How can an antibody grip a surface where charged and polar side chains, all comfortable in water, are interspersed with hydrophobic ones? That is the problem posed by this site, a stretch of loops and helices on an archaeal methylated-DNA--[protein]-cysteine S-methyltransferase.

Target: MNECELIDDLIRYLRGEVVDFSGYEVDLSGLTDFEQEVIKEARKIEYGSVVTYSELAARIRKPNTARAVGNALSKNPAPIVIPCHRVVSKGGIGGYAFGVEAKRRLLKLETKNPGNAAATQGTCNR

Starting antibody Fv: VH: QVQLVQSGAEVKKPGASVKVSCKASGYPFYQYKMNWVRQAPGQGLEWMGDIDPVDDEAQYDKKFQGRVTMTRDTSISTAYMELSRLRSDDTAVYYCARTPLGKLEDRAMDVWGQGTTVTVSS VL: DIQMTQSPSFLSASVGDRVTITCRASQGISSYLAWYQQKPEKAPKRLIYAASKLDSGVPSRFSGSGSGTEFTLTISSLQPEDFATYYCQQIYSTPWTFGQGTKLEIK

Structures and outcomes here are computed, not measured, with each effect reflecting how a model rates its predicted interface. Antibody residues are marked HC (heavy chain) or LC (light chain), and unmarked residues belong to the target. Numbering is sequential along each chain. Each mutant is made from the baseline, the best design so far, and compared with it.

## LC I91Y

What does tyrosine do in place of this CDR-L3 isoleucine?

Prediction: The mutant ranks higher and becomes the baseline. LC Y91 only grazes P114, and the starting design has no reliable pose for comparison, so the contacts leave the gain unexplained.

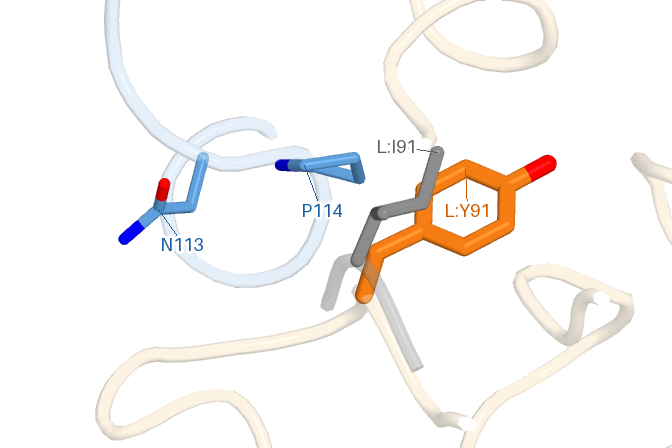
LC I91Y beside N113 and P114, with the old side chain gray, the new one orange and target residues blue. In every panel, a dashed line is a polar contact in that particular model; the discussion ignores those that don't recur across predictions.

## LC Y32L

Can leucine stand in for this CDR-L1 tyrosine?

Prediction: Modelled binding is weaker. Both side chains rest against P114, but an aromatic face may suit the proline ring better. Heavy-chain contacts also shift, so the cause may not be local.

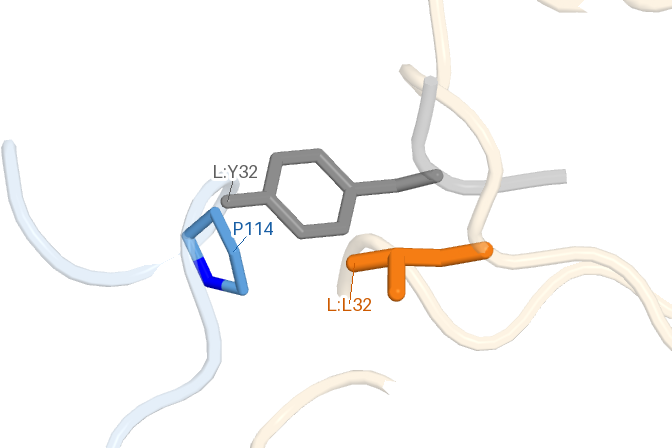
LC Y32L beside P114.

## LC Y92S

What if a CDR-L3 tyrosine shrinks to serine?

Prediction: Computed affinity falls. LC Y92 lies against G115, and their backbones share a hydrogen bond. Serine loses both interactions and merely brushes P114, suggesting that the ring helps position the backbone.

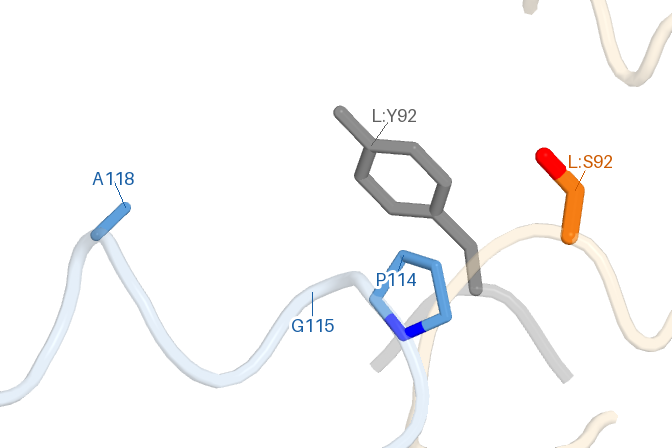
LC Y92S with P114, G115 and A118.

## HC K103Y

How does an aromatic ring fare in place of this CDR-H3 lysine?

Prediction: It ranks far lower. HC K103 makes only glancing contact with E46 and Y47, yet the mutant cannot be placed confidently on the target. Lost attraction to E46, added bulk or both may be responsible.

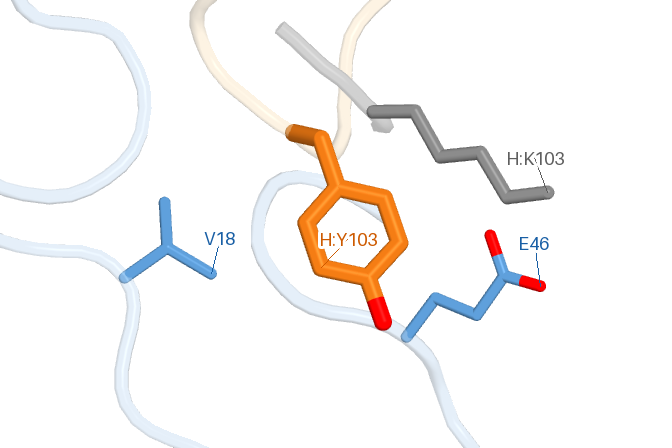
HC K103Y with V18 and E46.

## HC G102M + HC R107Y

What follows when CDR-H3 trades glycine for methionine and arginine for tyrosine?

Prediction: Expected binding is much weaker. In the baseline, HC G102 hydrogen-bonds to G48, backbone to backbone, while HC R107 bonds to the backbone of E110 and K112. The mutant has no dependable pose, and neither swap can be singled out.

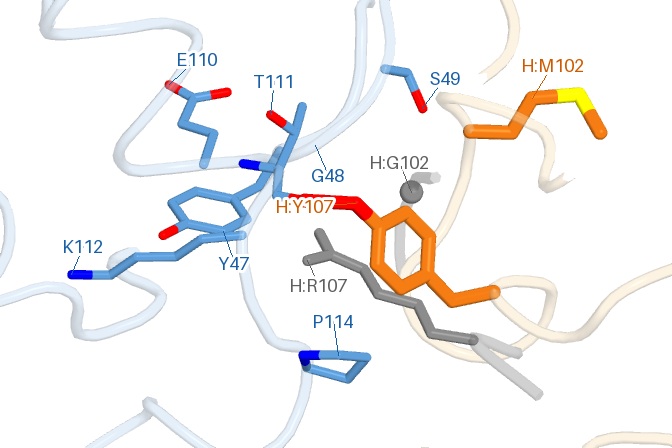
HC G102M + HC R107Y with Y47 to S49, E110 to K112, and P114.

## HC K103R + HC D106N

Does it matter if lysine becomes arginine while a nearby aspartate becomes asparagine?

Prediction: The ranking is about the same, and neither swap is kept. HC R103 preserves the positive charge and leans on E46. Neither residue at HC 106 makes lasting contact with the target.

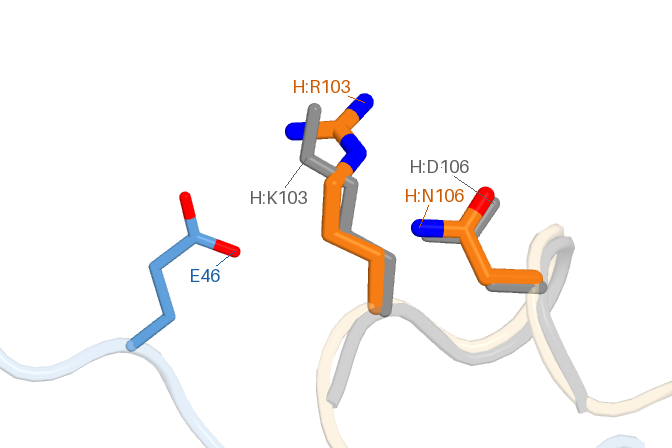
HC K103R + HC D106N with E46.

## HC D52N + LC W96Y

What comes of neutralizing a CDR-H2 aspartate and turning a CDR-L3 tryptophan into tyrosine?

Prediction: Computed affinity rises sharply, and both swaps enter the baseline. HC N52 keeps the hydrogen bond to T111 but gives up the salt bridge to K108, which HC D55 also loses. LC Y96 packs against N113, as tryptophan does, and adds a hydrogen bond to it. The backbones of LC Y91 and LC T94 gain bonds to N113 and N116, respectively. This polar network plausibly outweighs the lost charge pairs, though neither swap is tested alone.

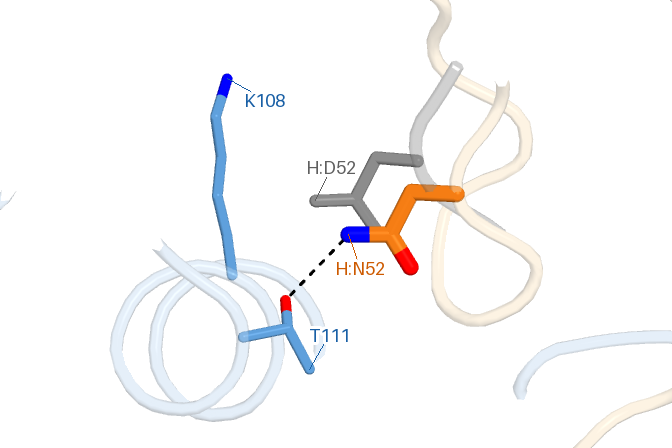
HC D52N with K108 and T111.

## HC N52Y

How does tyrosine compare with the new asparagine?

Prediction: It ranks about level, so asparagine stays. Packing against T111 replaces the hydrogen bond to it. Elsewhere, HC V54 moves from L107 to V88 and I93, and HC G102 loses its bond to G48. The gains and losses may cancel.

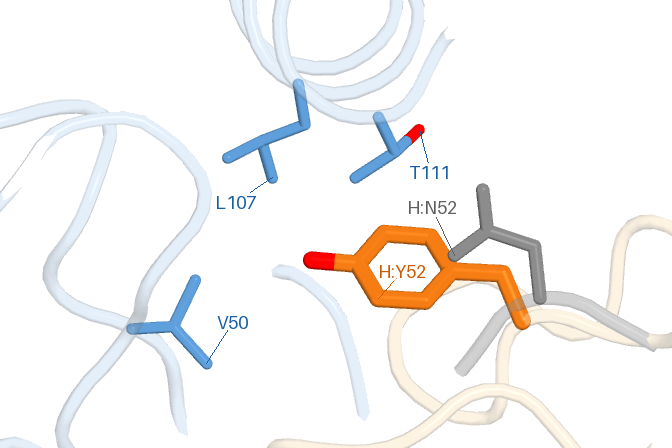
HC N52Y with V50, L107 and T111.

## HC Q31F + HC N52H

What about phenylalanine in CDR-H1 together with histidine in CDR-H2?

Prediction: This mutant is expected to bind worse. HC F31 trades a hydrogen bond to the V50 backbone for packing against V50, T52 and V88. HC H52 keeps the T111 bond and also meets K108. Meanwhile HC Y30 loses its hold on V50, T52 and E55, a possible cost that cannot be assigned to either swap.

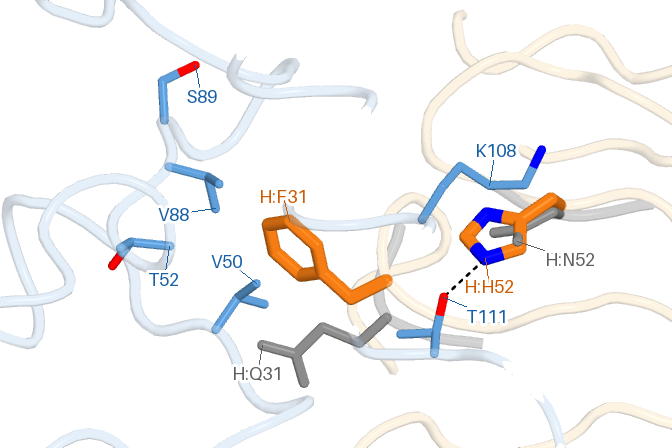
HC Q31F + HC N52H with V50, T52, V88, K108 and T111, the old binder overlaid on the new pose.

## HC K103M

Can methionine, similar in length but uncharged, replace lysine?

Prediction: Modelled affinity falls. Both residues only skim E46 and Y47. Since arginine is tolerated and tyrosine is not, positive charge near E46 seems to matter even without close contact.

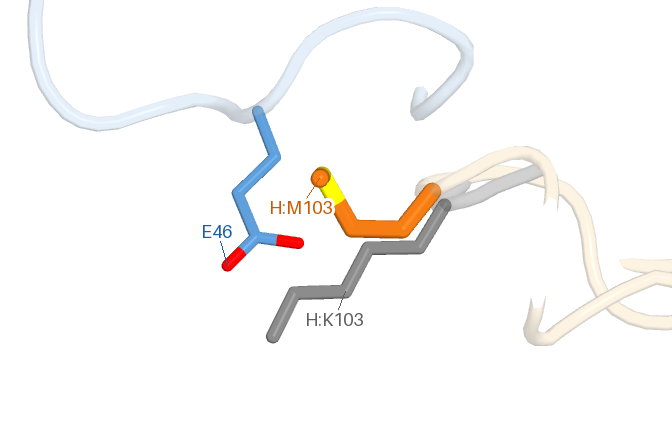
HC K103M beside E46.

## HC G102Y

What happens when this CDR-H3 glycine acquires a large ring?

Prediction: The mutant ranks much lower. Tyrosine presses against S49, V50 and L107, but the backbone bond to G48 disappears, and HC Y30 loses contact with V50 and E55. The ring probably forces a different fit.

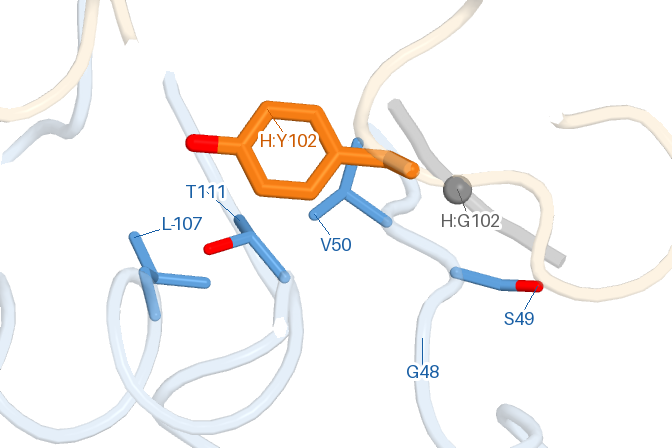
HC G102Y with G48, S49, V50, L107 and T111, the old binder overlaid on the new pose.

## HC D55L

How does leucine fare in place of this CDR-H2 aspartate?

Prediction: Modelled binding is stronger, and the swap joins the baseline. Aspartate touches R104 without forming a salt bridge. Leucine lies across R104, L107 and K108, and its backbone hydrogen-bonds to R104. Arginine and lysine have long hydrocarbon stems, which with L107 likely offer a hydrophobic patch. The gain comes despite HC N52 losing its bond to T111.

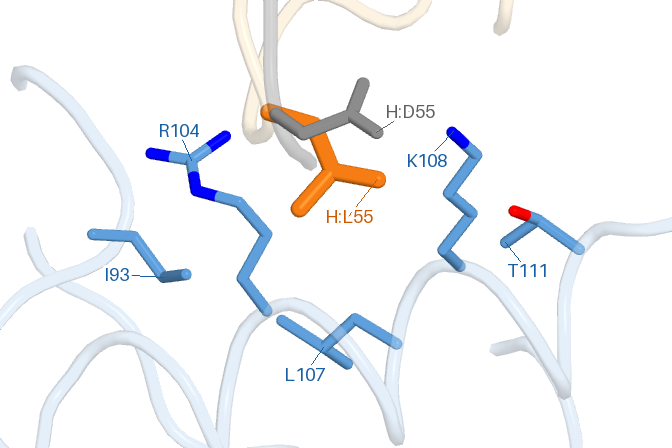
HC D55L with I93, R104, L107, K108 and T111.

## HC K103R

What does arginine do here on its own?

Prediction: Computed affinity is essentially unchanged, and lysine remains. Either side chain sits at the fringe of E46 and Y47, consistent with charge counting for more than exact shape.

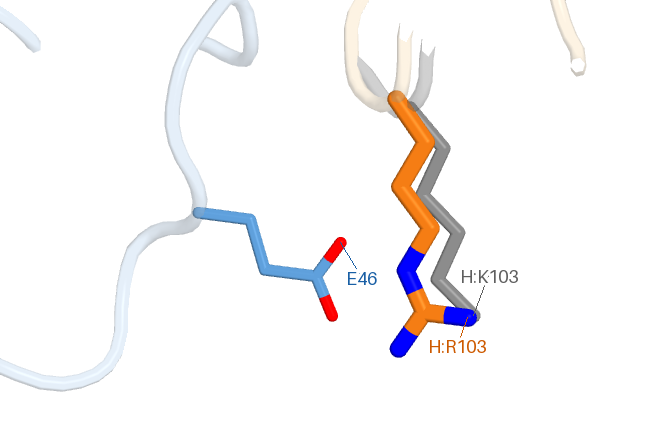
HC K103R beside E46.

## HC R107K

Is lysine interchangeable with this CDR-H3 arginine?

Prediction: The two rank about equally, and the baseline keeps arginine. Lysine drops the hydrogen bonds to the E110 and K112 backbone and only brushes T111, K112 and N113. Those bonds appear dispensable, at least while the charge is retained.

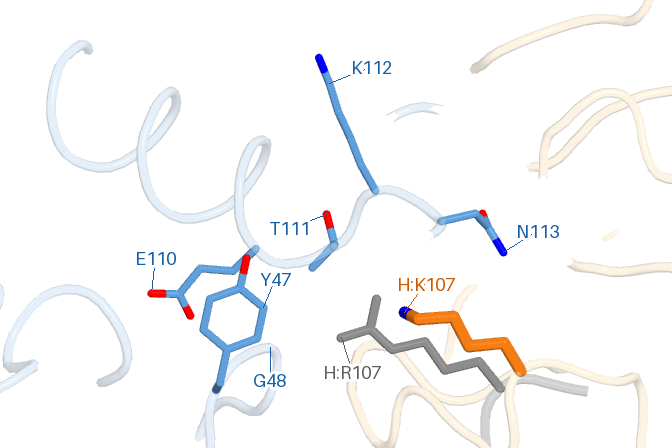
HC R107K with Y47, G48 and E110 to N113.

## HC Y30R + HC G102Y

What if arginine in CDR-H1 accompanies tyrosine in CDR-H3?

Prediction: The pair is expected to bind far worse. HC R30 leaves V50, stays against T52 and reaches K90, bonding to its backbone. HC Y102, like glycine in this baseline, only grazes Y47 to S49. The contacts explain little, but HC G102Y alone ranks far lower in an earlier mutant, making it the likelier cause.

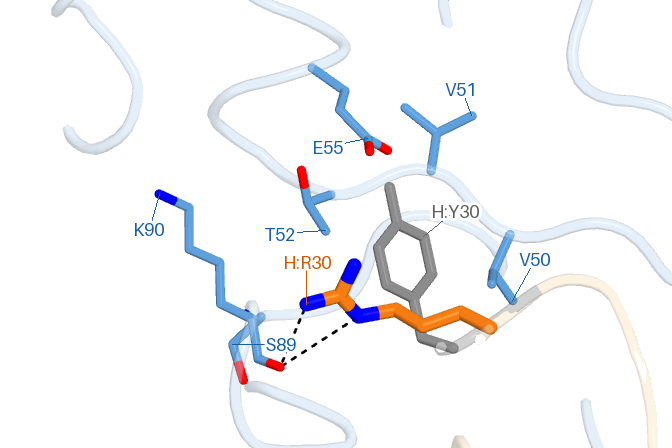
HC Y30R with V50, T52, E55 and K90.

## HC G102N

How does a smaller, polar side chain compare with glycine?

Prediction: It ranks lower. Asparagine settles against S49, which glycine hardly touches, while HC L104 loses contact with V18. Even modest bulk may distort this loop.

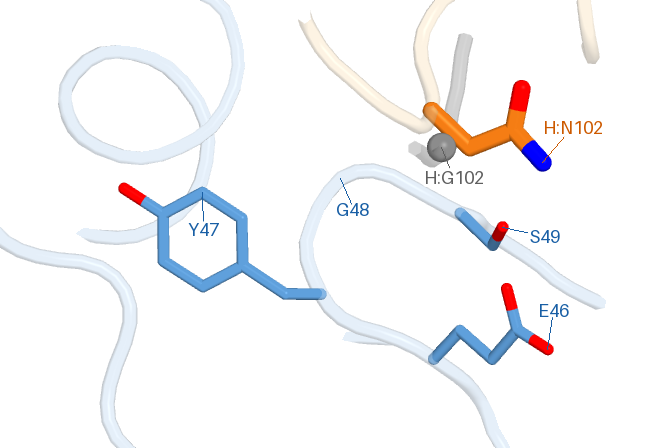
HC G102N with E46 to S49.

## What the predictions favor

The top-ranked design carries LC I91Y + HC D52N + LC W96Y + HC D55L. It has a confidently modelled interface and is predicted to bind far better than the start.

Final design: VH: QVQLVQSGAEVKKPGASVKVSCKASGYPFYQYKMNWVRQAPGQGLEWMGDINPVLDEAQYDKKFQGRVTMTRDTSISTAYMELSRLRSDDTAVYYCARTPLGKLEDRAMDVWGQGTTVTVSS VL: DIQMTQSPSFLSASVGDRVTITCRASQGISSYLAWYQQKPEKAPKRLIYAASKLDSGVPSRFSGSGSGTEFTLTISSLQPEDFATYYCQQYYSTPYTFGQGTKLEIK

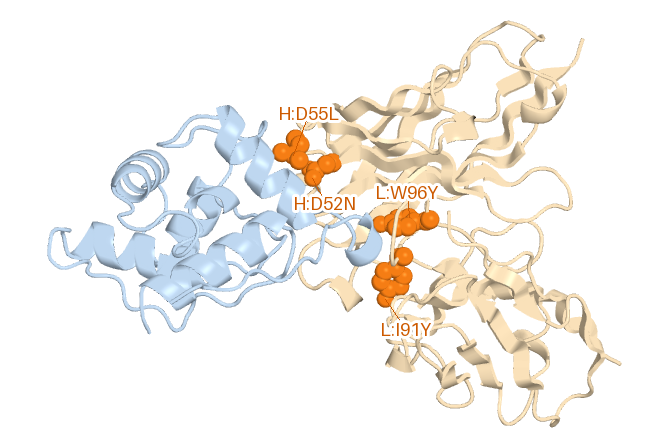
The final complex, with the target pale blue, the binder pale orange and side chains that differ from the start as orange spheres.

Along the target loop from N113 to N116, the predictions favor tyrosines at LC 32, 91, 92 and 96, which together supply packing and hydrogen bonds, supported by LC T94. On the helix bearing R104, L107 and K108, they favor hydrophobic leucine at HC 55, while HC E57 provides the salt bridges. Around V50, the preferred design retains packing from HC Y30 and a hydrogen bond from HC Q31.

In CDR-H3, the predictions favor glycine at HC 102 and a positive charge at HC 103. Lysine and arginine serve about equally at HC 103 and HC 107, as do asparagine and tyrosine at HC 52. The rankings argue against adding a side chain at HC 102, neutralizing HC 103 or removing the rings at LC 32 and LC 92. They also suggest caution with extra packing that displaces a neighbor's contacts.